How does a small protein grip a helical surface where aromatic rings and small side chains lie among charges of both signs? It has to cover the greasy parts while giving the polar groups something in exchange for the water they lose. That was the problem posed by our target, a DUF4186 domain-containing protein from Actinomycetes. All the structures and binding effects described here were predicted by computation, and none was measured.

The target sequence was: MAGENGRRAPDALDRRLDALARQPFRARFHLRGPERATAALKGPATLRWHAYDLVTARLAAAEPRNDGKQTPYRGHPVFVAQHATATCCRGCLERWHHIPKGRELTRAELVYVVDVICRWIERETAGGAGGGPARHG

The starting design, a 64-residue minibinder, was: QFNFSNEAVDFVYVFYKETGAKFSEEAKDKLMFKLLKAYVKYKGLGKSDEEIKELLKIVLKKAQ

In silico complex, binder last:
Amino acid sequence: MAGENGRRAPDALDRRLDALARQPFRARFHLRGPERATAALKGPATLRWHAYDLVTARLAAAEPRNDGKQTPYRGHPVFVAQHATATCCRGCLERWHHIPKGRELTRAELVYVVDVICRWIERETAGGAGGGPARHG
Amino acid sequence: QFNFSNEAVDFVYVFYKETGAKFSEEAKDKLMFKLLKAYVKYKGLGKSDEEIKELLKIVLKKAQ
Repeated sequence: MAGENGRRAPDALDRRLDALARQPFRARFHLRGPERATAALKGPATLRWHAYDLVTARLAAAEPRNDGKQTPYRGHPVFVAQHATATCCRGCLERWHHIPKGRELTRAELVYVVDVICRWIERETAGGAGGGPARHG
Repeated sequence: QFNFSNEAVDFVYVFYKETGAKFSEEAKDKLMFKLLKAYVKYKGLGKSDEEIKELLKIVLKKAQ
């Protein structure tokens, strides 16, 4: 189904994010203040690298240290995104993304989690910053 | 200013992790940009993925 938003057509990931946003707890998270400023300053490539690094360090292991408590609510746009998308702990990954806990994330699963985080950030910033002219240069 | 594609970031990060290299948090961002710039350069020169991996190993070693 093609989107009518004036952007790339929604894909399966966009539909997943729409479903997650229907949960009241997830719907409360937005990029605001310092985290929104950081997202604008860093840009998408840097944020994607940071997402890889943070997820690998904090979440990828079979039994991550302090699982369920290790992702801060503030301090980095990736952290906000993780709470908004249920990618904040292995329990959430299992419940909402069907990624089994108890084993290390596969490469494909790592890429998927990073995609989810980065798409959420992209959607959050597009409504405020990029809604104007789609002019080149 | 630098707009690297998702494909570039994915390739370079997976390459970095496969090497097992360890860098301080300060050095990681510098390394990231160095590897990404090299990747874009070699892709623009028409290098294959295998050729790029070998070339990135040289870049990584020089950064250590």

The binder's first helix lay against target residues including Ala45, Arg48, Trp49 and Tyr52, while its second reached Thr46, Trp49, His50 and Asp53. Each candidate was made from the best design so far, which we will call the incumbent.

The first candidate carried Y16D, in the first helix, where the binder's tyrosine rested against target Trp49. It underperformed in silico. Aspartate still reached the tryptophan, but a small charged group was probably a poor substitute for a broad ring.

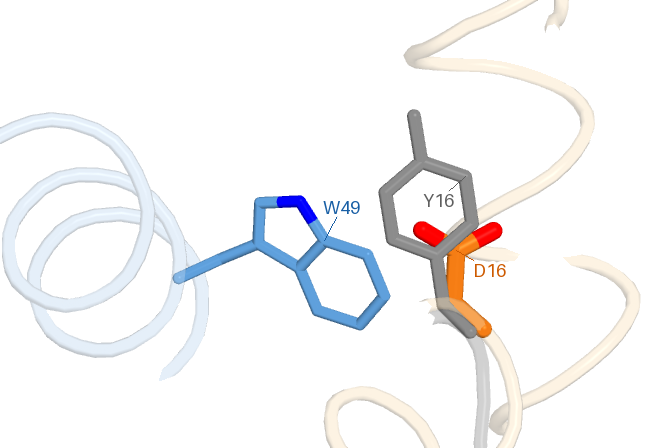
Y16D beside target Trp49, with the old side chain in gray, the new one in orange and the target in blue. Each close-up shows one of several predicted models, with close polar atoms joined by dashes; only those that persist from model to model count as bonds in the text.

Next came V9Y, at a first-helix valine nestled against target Ala45 and Arg48. The predicted loss was large, and the starting design remained the incumbent. No reliable bound arrangement emerged, so we can only infer that tyrosine was too bulky for the space.

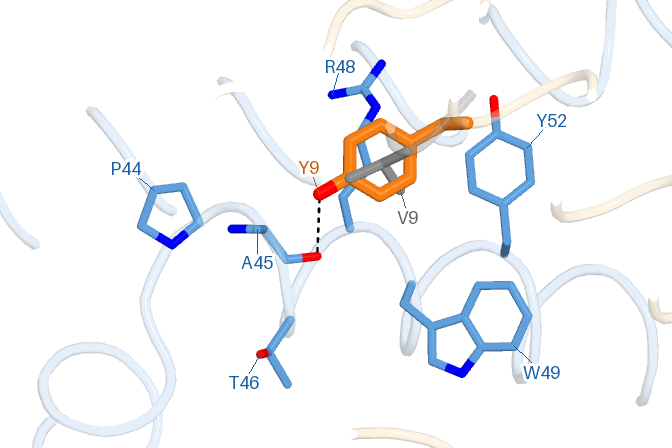
V9Y among target residues including Ala45, Arg48, Trp49 and Tyr52.

In the second helix, M32L replaced a methionine lying across target Thr46 and Trp49. This candidate was predicted to bind better and became the incumbent. Leucine touched the same residues, so the contacts alone did not explain the gain.

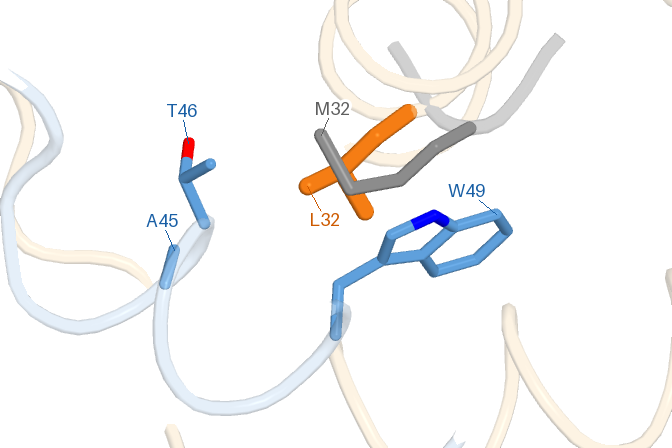
M32L with target Ala45, Thr46 and Trp49.

L32D then exchanged that leucine, against target Thr46 and Trp49, for an acid of similar shape. The mutation was predicted to be very harmful. Aspartate touched and hydrogen-bonded to Trp49 but left Thr46, and nearby binder Asp29 lost its links to target Lys42 and His50. Burying a charge here probably cost more than a hydrogen bond could repay.

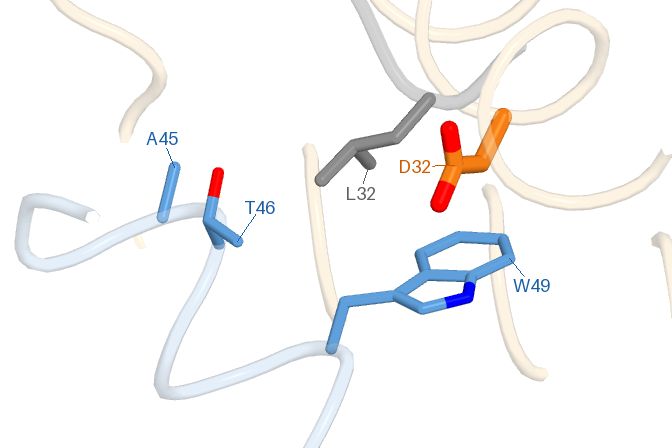
L32D with target Ala45, Thr46 and Trp49.

Back in the first helix, D10N altered an aspartate that formed a salt bridge with target Arg48 and both touched and hydrogen-bonded to Tyr52. The candidate was predicted to bind far worse. Asparagine kept the Tyr52 contacts and still hydrogen-bonded to Arg48, which pointed to the missing negative charge as the likely cause.

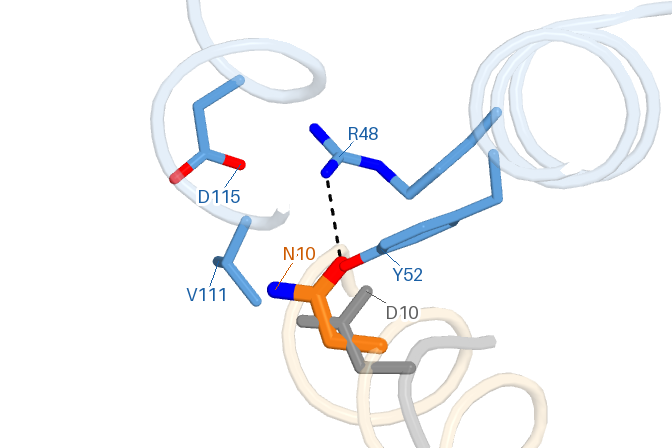
D10N with target Arg48, Tyr52, Val111 and Asp115.

The next candidate combined V9W and E25I. Binder Val9 sat against target Ala45 and Arg48, while Glu25, in the second helix, lay near the like charge of target Asp53. The pair underperformed badly in silico, and the binder could not be placed with confidence. Crowding at position 9 would fit the earlier tyrosine result, although the effect of E25I could not be separated.

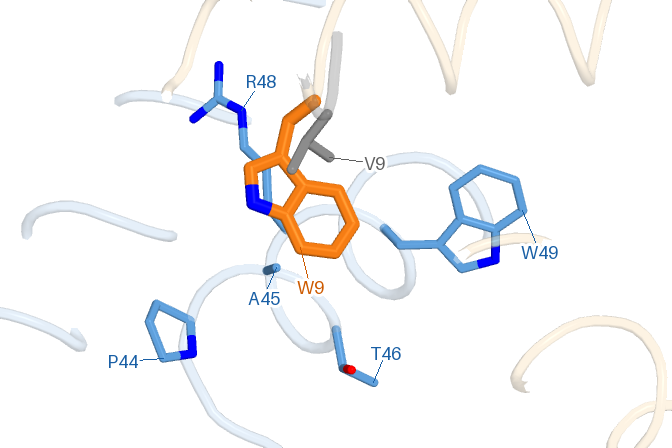
V9W, laid onto the earlier design's pose, near target Ala45, Arg48 and Trp49.

Y16M and D29Y also came together, replacing the binder's ring on target Trp49 and a second-helix aspartate that paired with target Lys42 and hydrogen-bonded to His50. The result was a large predicted loss. Methionine still met Trp49, whereas the new tyrosine traded those polar links for contact with target Thr46. Either mutation, or both, could have been responsible.

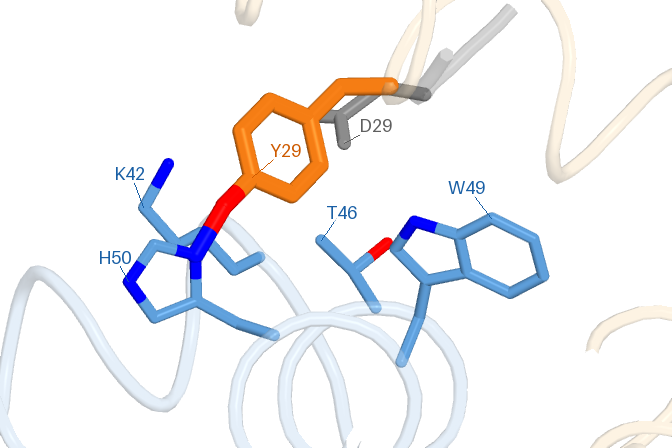
D29Y with target Lys42, Thr46, Trp49 and His50.

N6D and V9I changed first-helix neighbors that both leaned on target Arg48, with the valine also touching Ala45. This candidate was predicted to bind worse. Binder Asp6 gained a salt bridge to Arg48 but lay close to target Asp115. Isoleucine kept the valine's partners, while binder Phe33 replaced Phe4 against Ala45. Charge repulsion or a nudge from the larger side chain may have outweighed the new attraction.

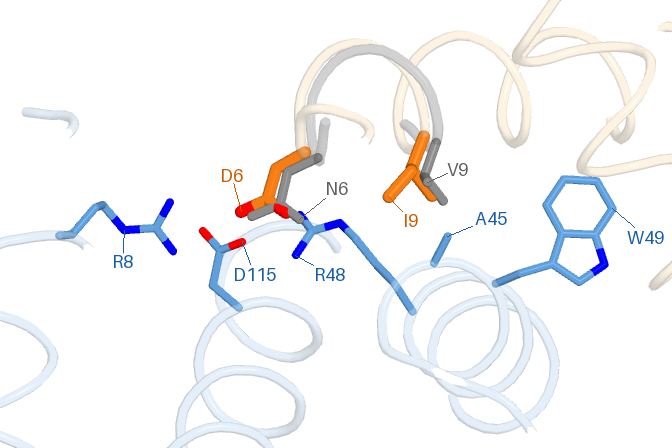
V9I and N6D near target Ala45, Arg48, Trp49 and Asp115.

With Y16L, the binder tyrosine on target Trp49 became a leucine. A large predicted loss followed. Leucine stayed in contact with the tryptophan, as aspartate had, so neither contact nor greasiness seemed sufficient. Both results suggested a preference for tyrosine's flat ring, though the contacts did not explain why this loss was the larger.

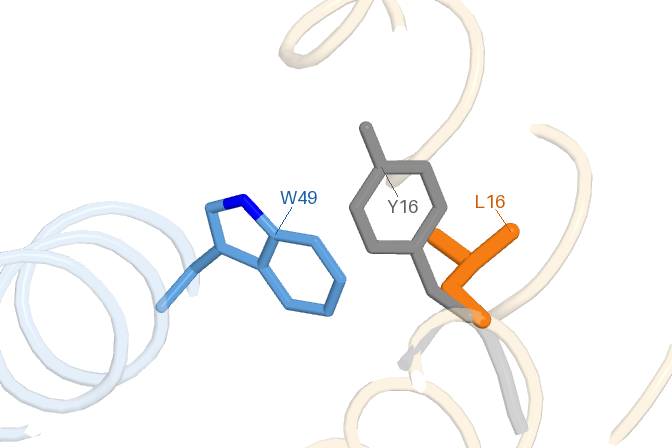
Y16L beside target Trp49.

K28D and D29H altered adjacent charges on the second helix. Binder Lys28 had lain along target Trp49 and paired with Asp53, while binder Asp29 engaged Lys42 and His50. Together the mutations were predicted to be very harmful. Asp28 found no lasting partner, and His29 touched target Thr46 and bonded to His50 but lost Lys42. Binder Leu32 also slipped off Thr46. The broken salt bridges were a plausible cause, with neither mutation singled out.

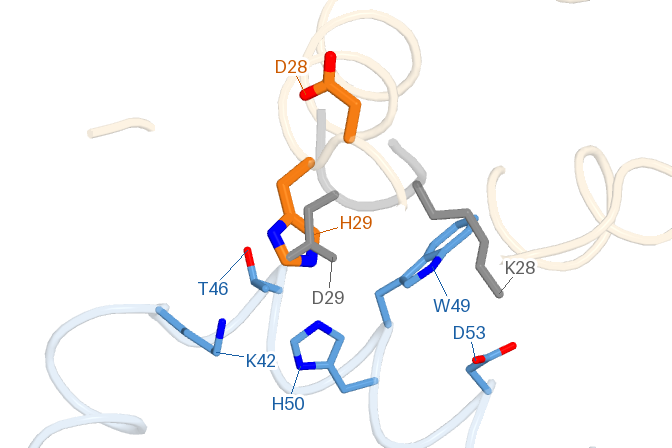
D29H and K28D with target Lys42, Thr46, Trp49, His50 and Asp53.

F33Y added a hydroxyl to a second-helix ring that only grazed target Thr46. It was predicted to be harmless but no improvement, and the incumbent stayed. The tyrosine hydrogen-bonded to Thr46, perhaps merely replacing bonds that both groups could already make with water.

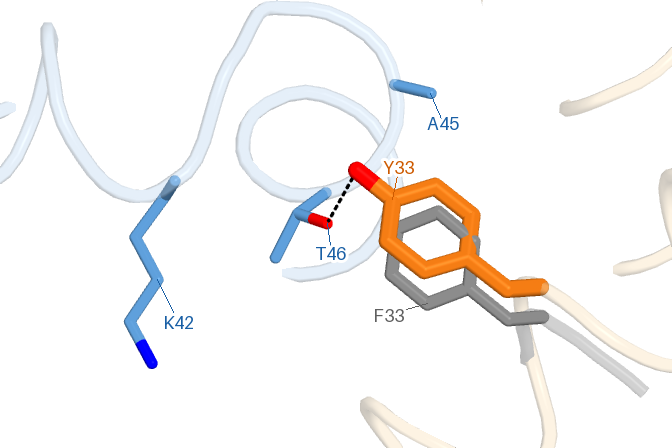
F33Y with target Lys42, Ala45 and Thr46.

Another candidate joined N6D with L36D. Binder Asn6 rested on target Arg48, and Leu36, in the second helix, just brushed target Ala45. It was predicted to bind far worse, and no dependable complex was obtained. Asp6 had allowed a bound arrangement before, so suspicion fell on L36D, which might have disturbed the binder's own packing, but that mutation was never tried alone.

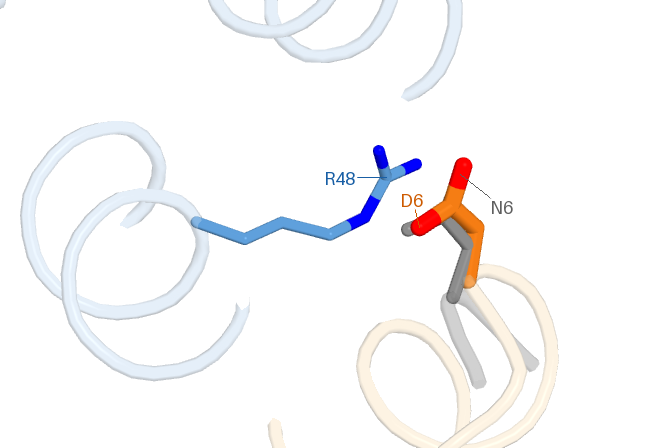
N6D beside target Arg48.

D10I put a hydrocarbon in place of the binder aspartate that held target Arg48 and Tyr52. It underperformed in silico. Isoleucine lay against Tyr52 and target Val111, while binder Asn6 picked up a hydrogen bond to Arg48 and Val9 reached Tyr52. These additions may have partly offset the lost salt bridge, which would explain a milder loss than with asparagine.

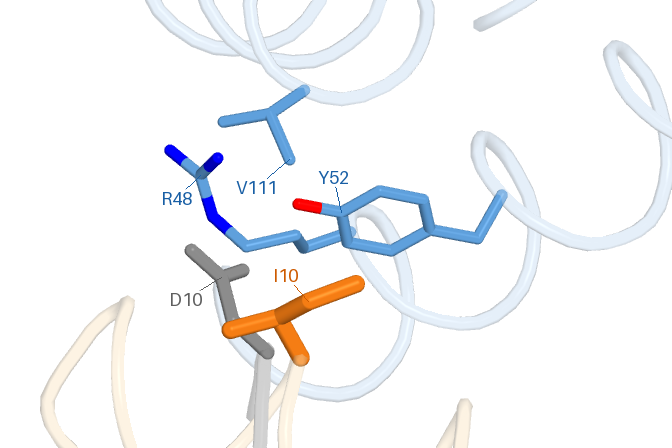
D10I with target Arg48, Tyr52 and Val111.

Y13W enlarged a first-helix ring that touched target Trp49 and Tyr52 and hydrogen-bonded to Thr56. This candidate outperformed the incumbent in silico and took its place, carrying Leu32 along. The tryptophan lay against Trp49, Tyr52, Thr56 and Leu110 and hydrogen-bonded to target Asp53. An indole probably suited this mixed patch because it offered more surface while retaining a hydrogen-bond donor.

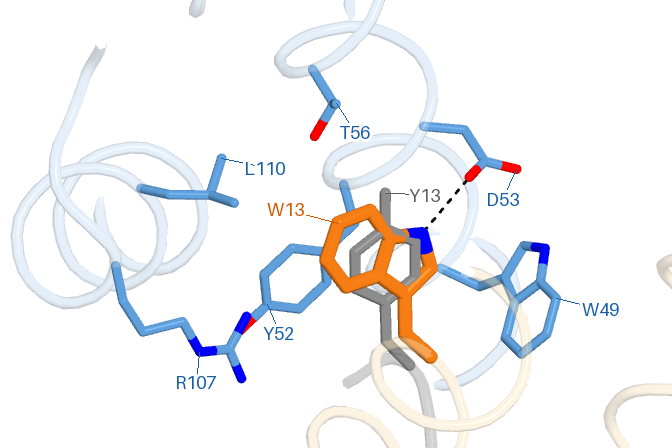
Y13W among target Trp49, Tyr52, Asp53, Thr56, Arg107 and Leu110.

V14F and L32A enlarged a first-helix side chain on target Arg107 and shortened the second-helix one on Thr46 and Trp49. Predicted binding was about unchanged, and neither was kept. Phenylalanine extended its reach to target Tyr52, Leu110 and Val111, while alanine retained only Trp49. A gain and a loss may have cancelled, or both effects may have been small.

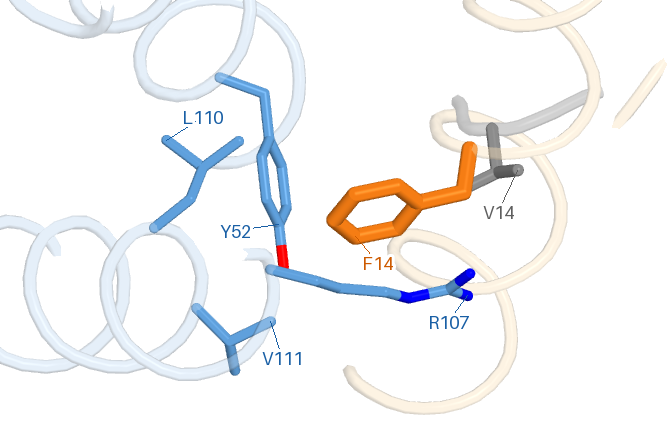
V14F with target Tyr52, Arg107, Leu110 and Val111.

D29E lengthened the binder acid that paired with target Lys42 and hydrogen-bonded to His50. The candidate ran about level with the incumbent in silico and was set aside. Glutamate preserved the salt bridge and exchanged the His50 bond for contact with target Thr46, suggesting that this particular hydrogen bond was replaceable.

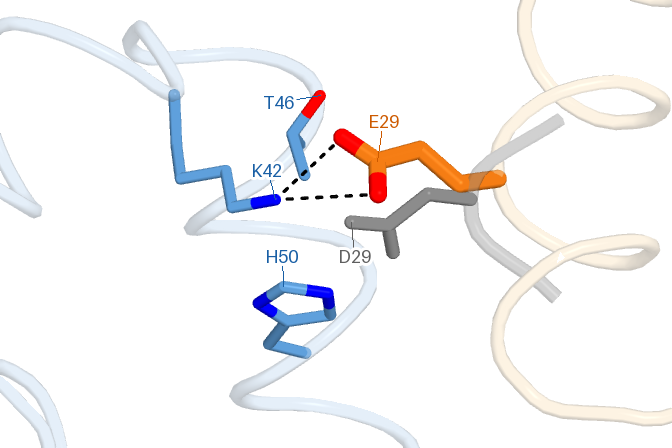
D29E with target Lys42, Thr46 and His50.

L35F replaced a second-helix leucine that scarcely reached target Trp49. There was no clear predicted gain or loss, so leucine stayed. Phenylalanine did settle against the tryptophan, but it may have added little to a ring already well covered by the binder.

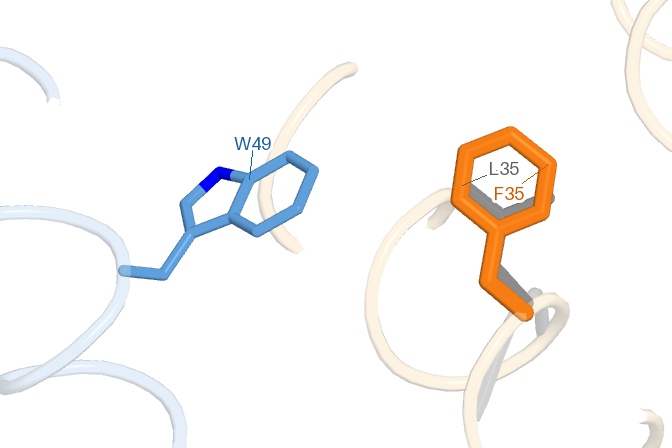
L35F beside target Trp49.

D29E and L32M were then combined, changing the binder aspartate at target Lys42 and His50 and the leucine on Thr46 and Trp49. This candidate was predicted to bind better and became the incumbent. Glutamate kept the Lys42 salt bridge, and methionine spanned target Ala45, Thr46 and Trp49. Since D29E alone had been neutral, methionine appeared to make the difference here. Yet leucine had been favored in the starting design, so the preference probably depended on the surroundings, which now included binder Trp13 and Glu29.

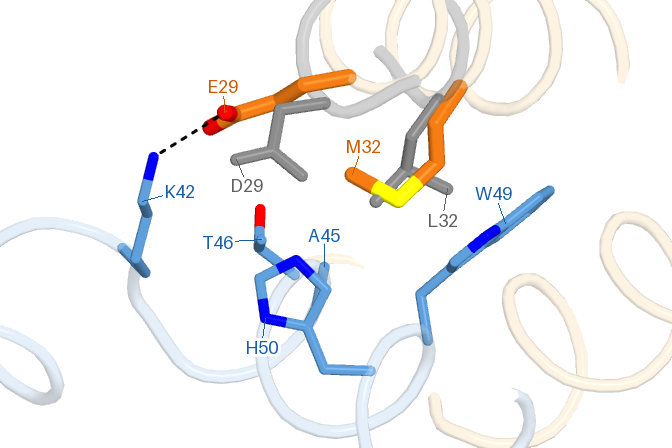
L32M and D29E with target Lys42, Ala45, Thr46, Trp49 and His50.

That candidate was the best overall. It had a confidently modelled interface and was predicted to bind far better than the start, although, with methionine restored, it differed only by Y13W and D29E.

Its sequence was: QFNFSNEAVDFVWVFYKETGAKFSEEAKEKLMFKLLKAYVKYKGLGKSDEEIKELLKIVLKKAQ

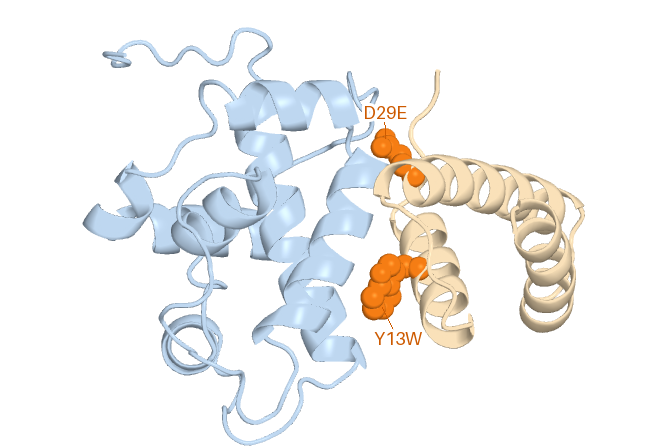
The whole final complex, with the target in pale blue, the binder in pale orange and the side chains that differ from the start as orange spheres.

So what did this target want from a binder? The predictions favored a nonpolar cover around target Trp49, supplied by binder Val12, Trp13, Tyr16 and Met32. Position 13 did best with tryptophan, which reached across to target Leu110 and bonded to Asp53, and position 16 with its aromatic tyrosine. Position 32 suited leucine or methionine, depending on context, while position 9, against target Ala45 and Arg48, did best as a compact valine.

Around that center, the predictions favored complementary charges: an acid at binder position 10 for target Arg48 and, on less direct evidence, a lysine at 28 for Asp53 and an acid at 29 for Lys42. They argued against a large ring at 9, a neutral residue at 10, giving up the ring at 16, or an acid at 32. Extra contacts at the fringe, from positions 33 and 35, were tolerated but brought no clear predicted gain.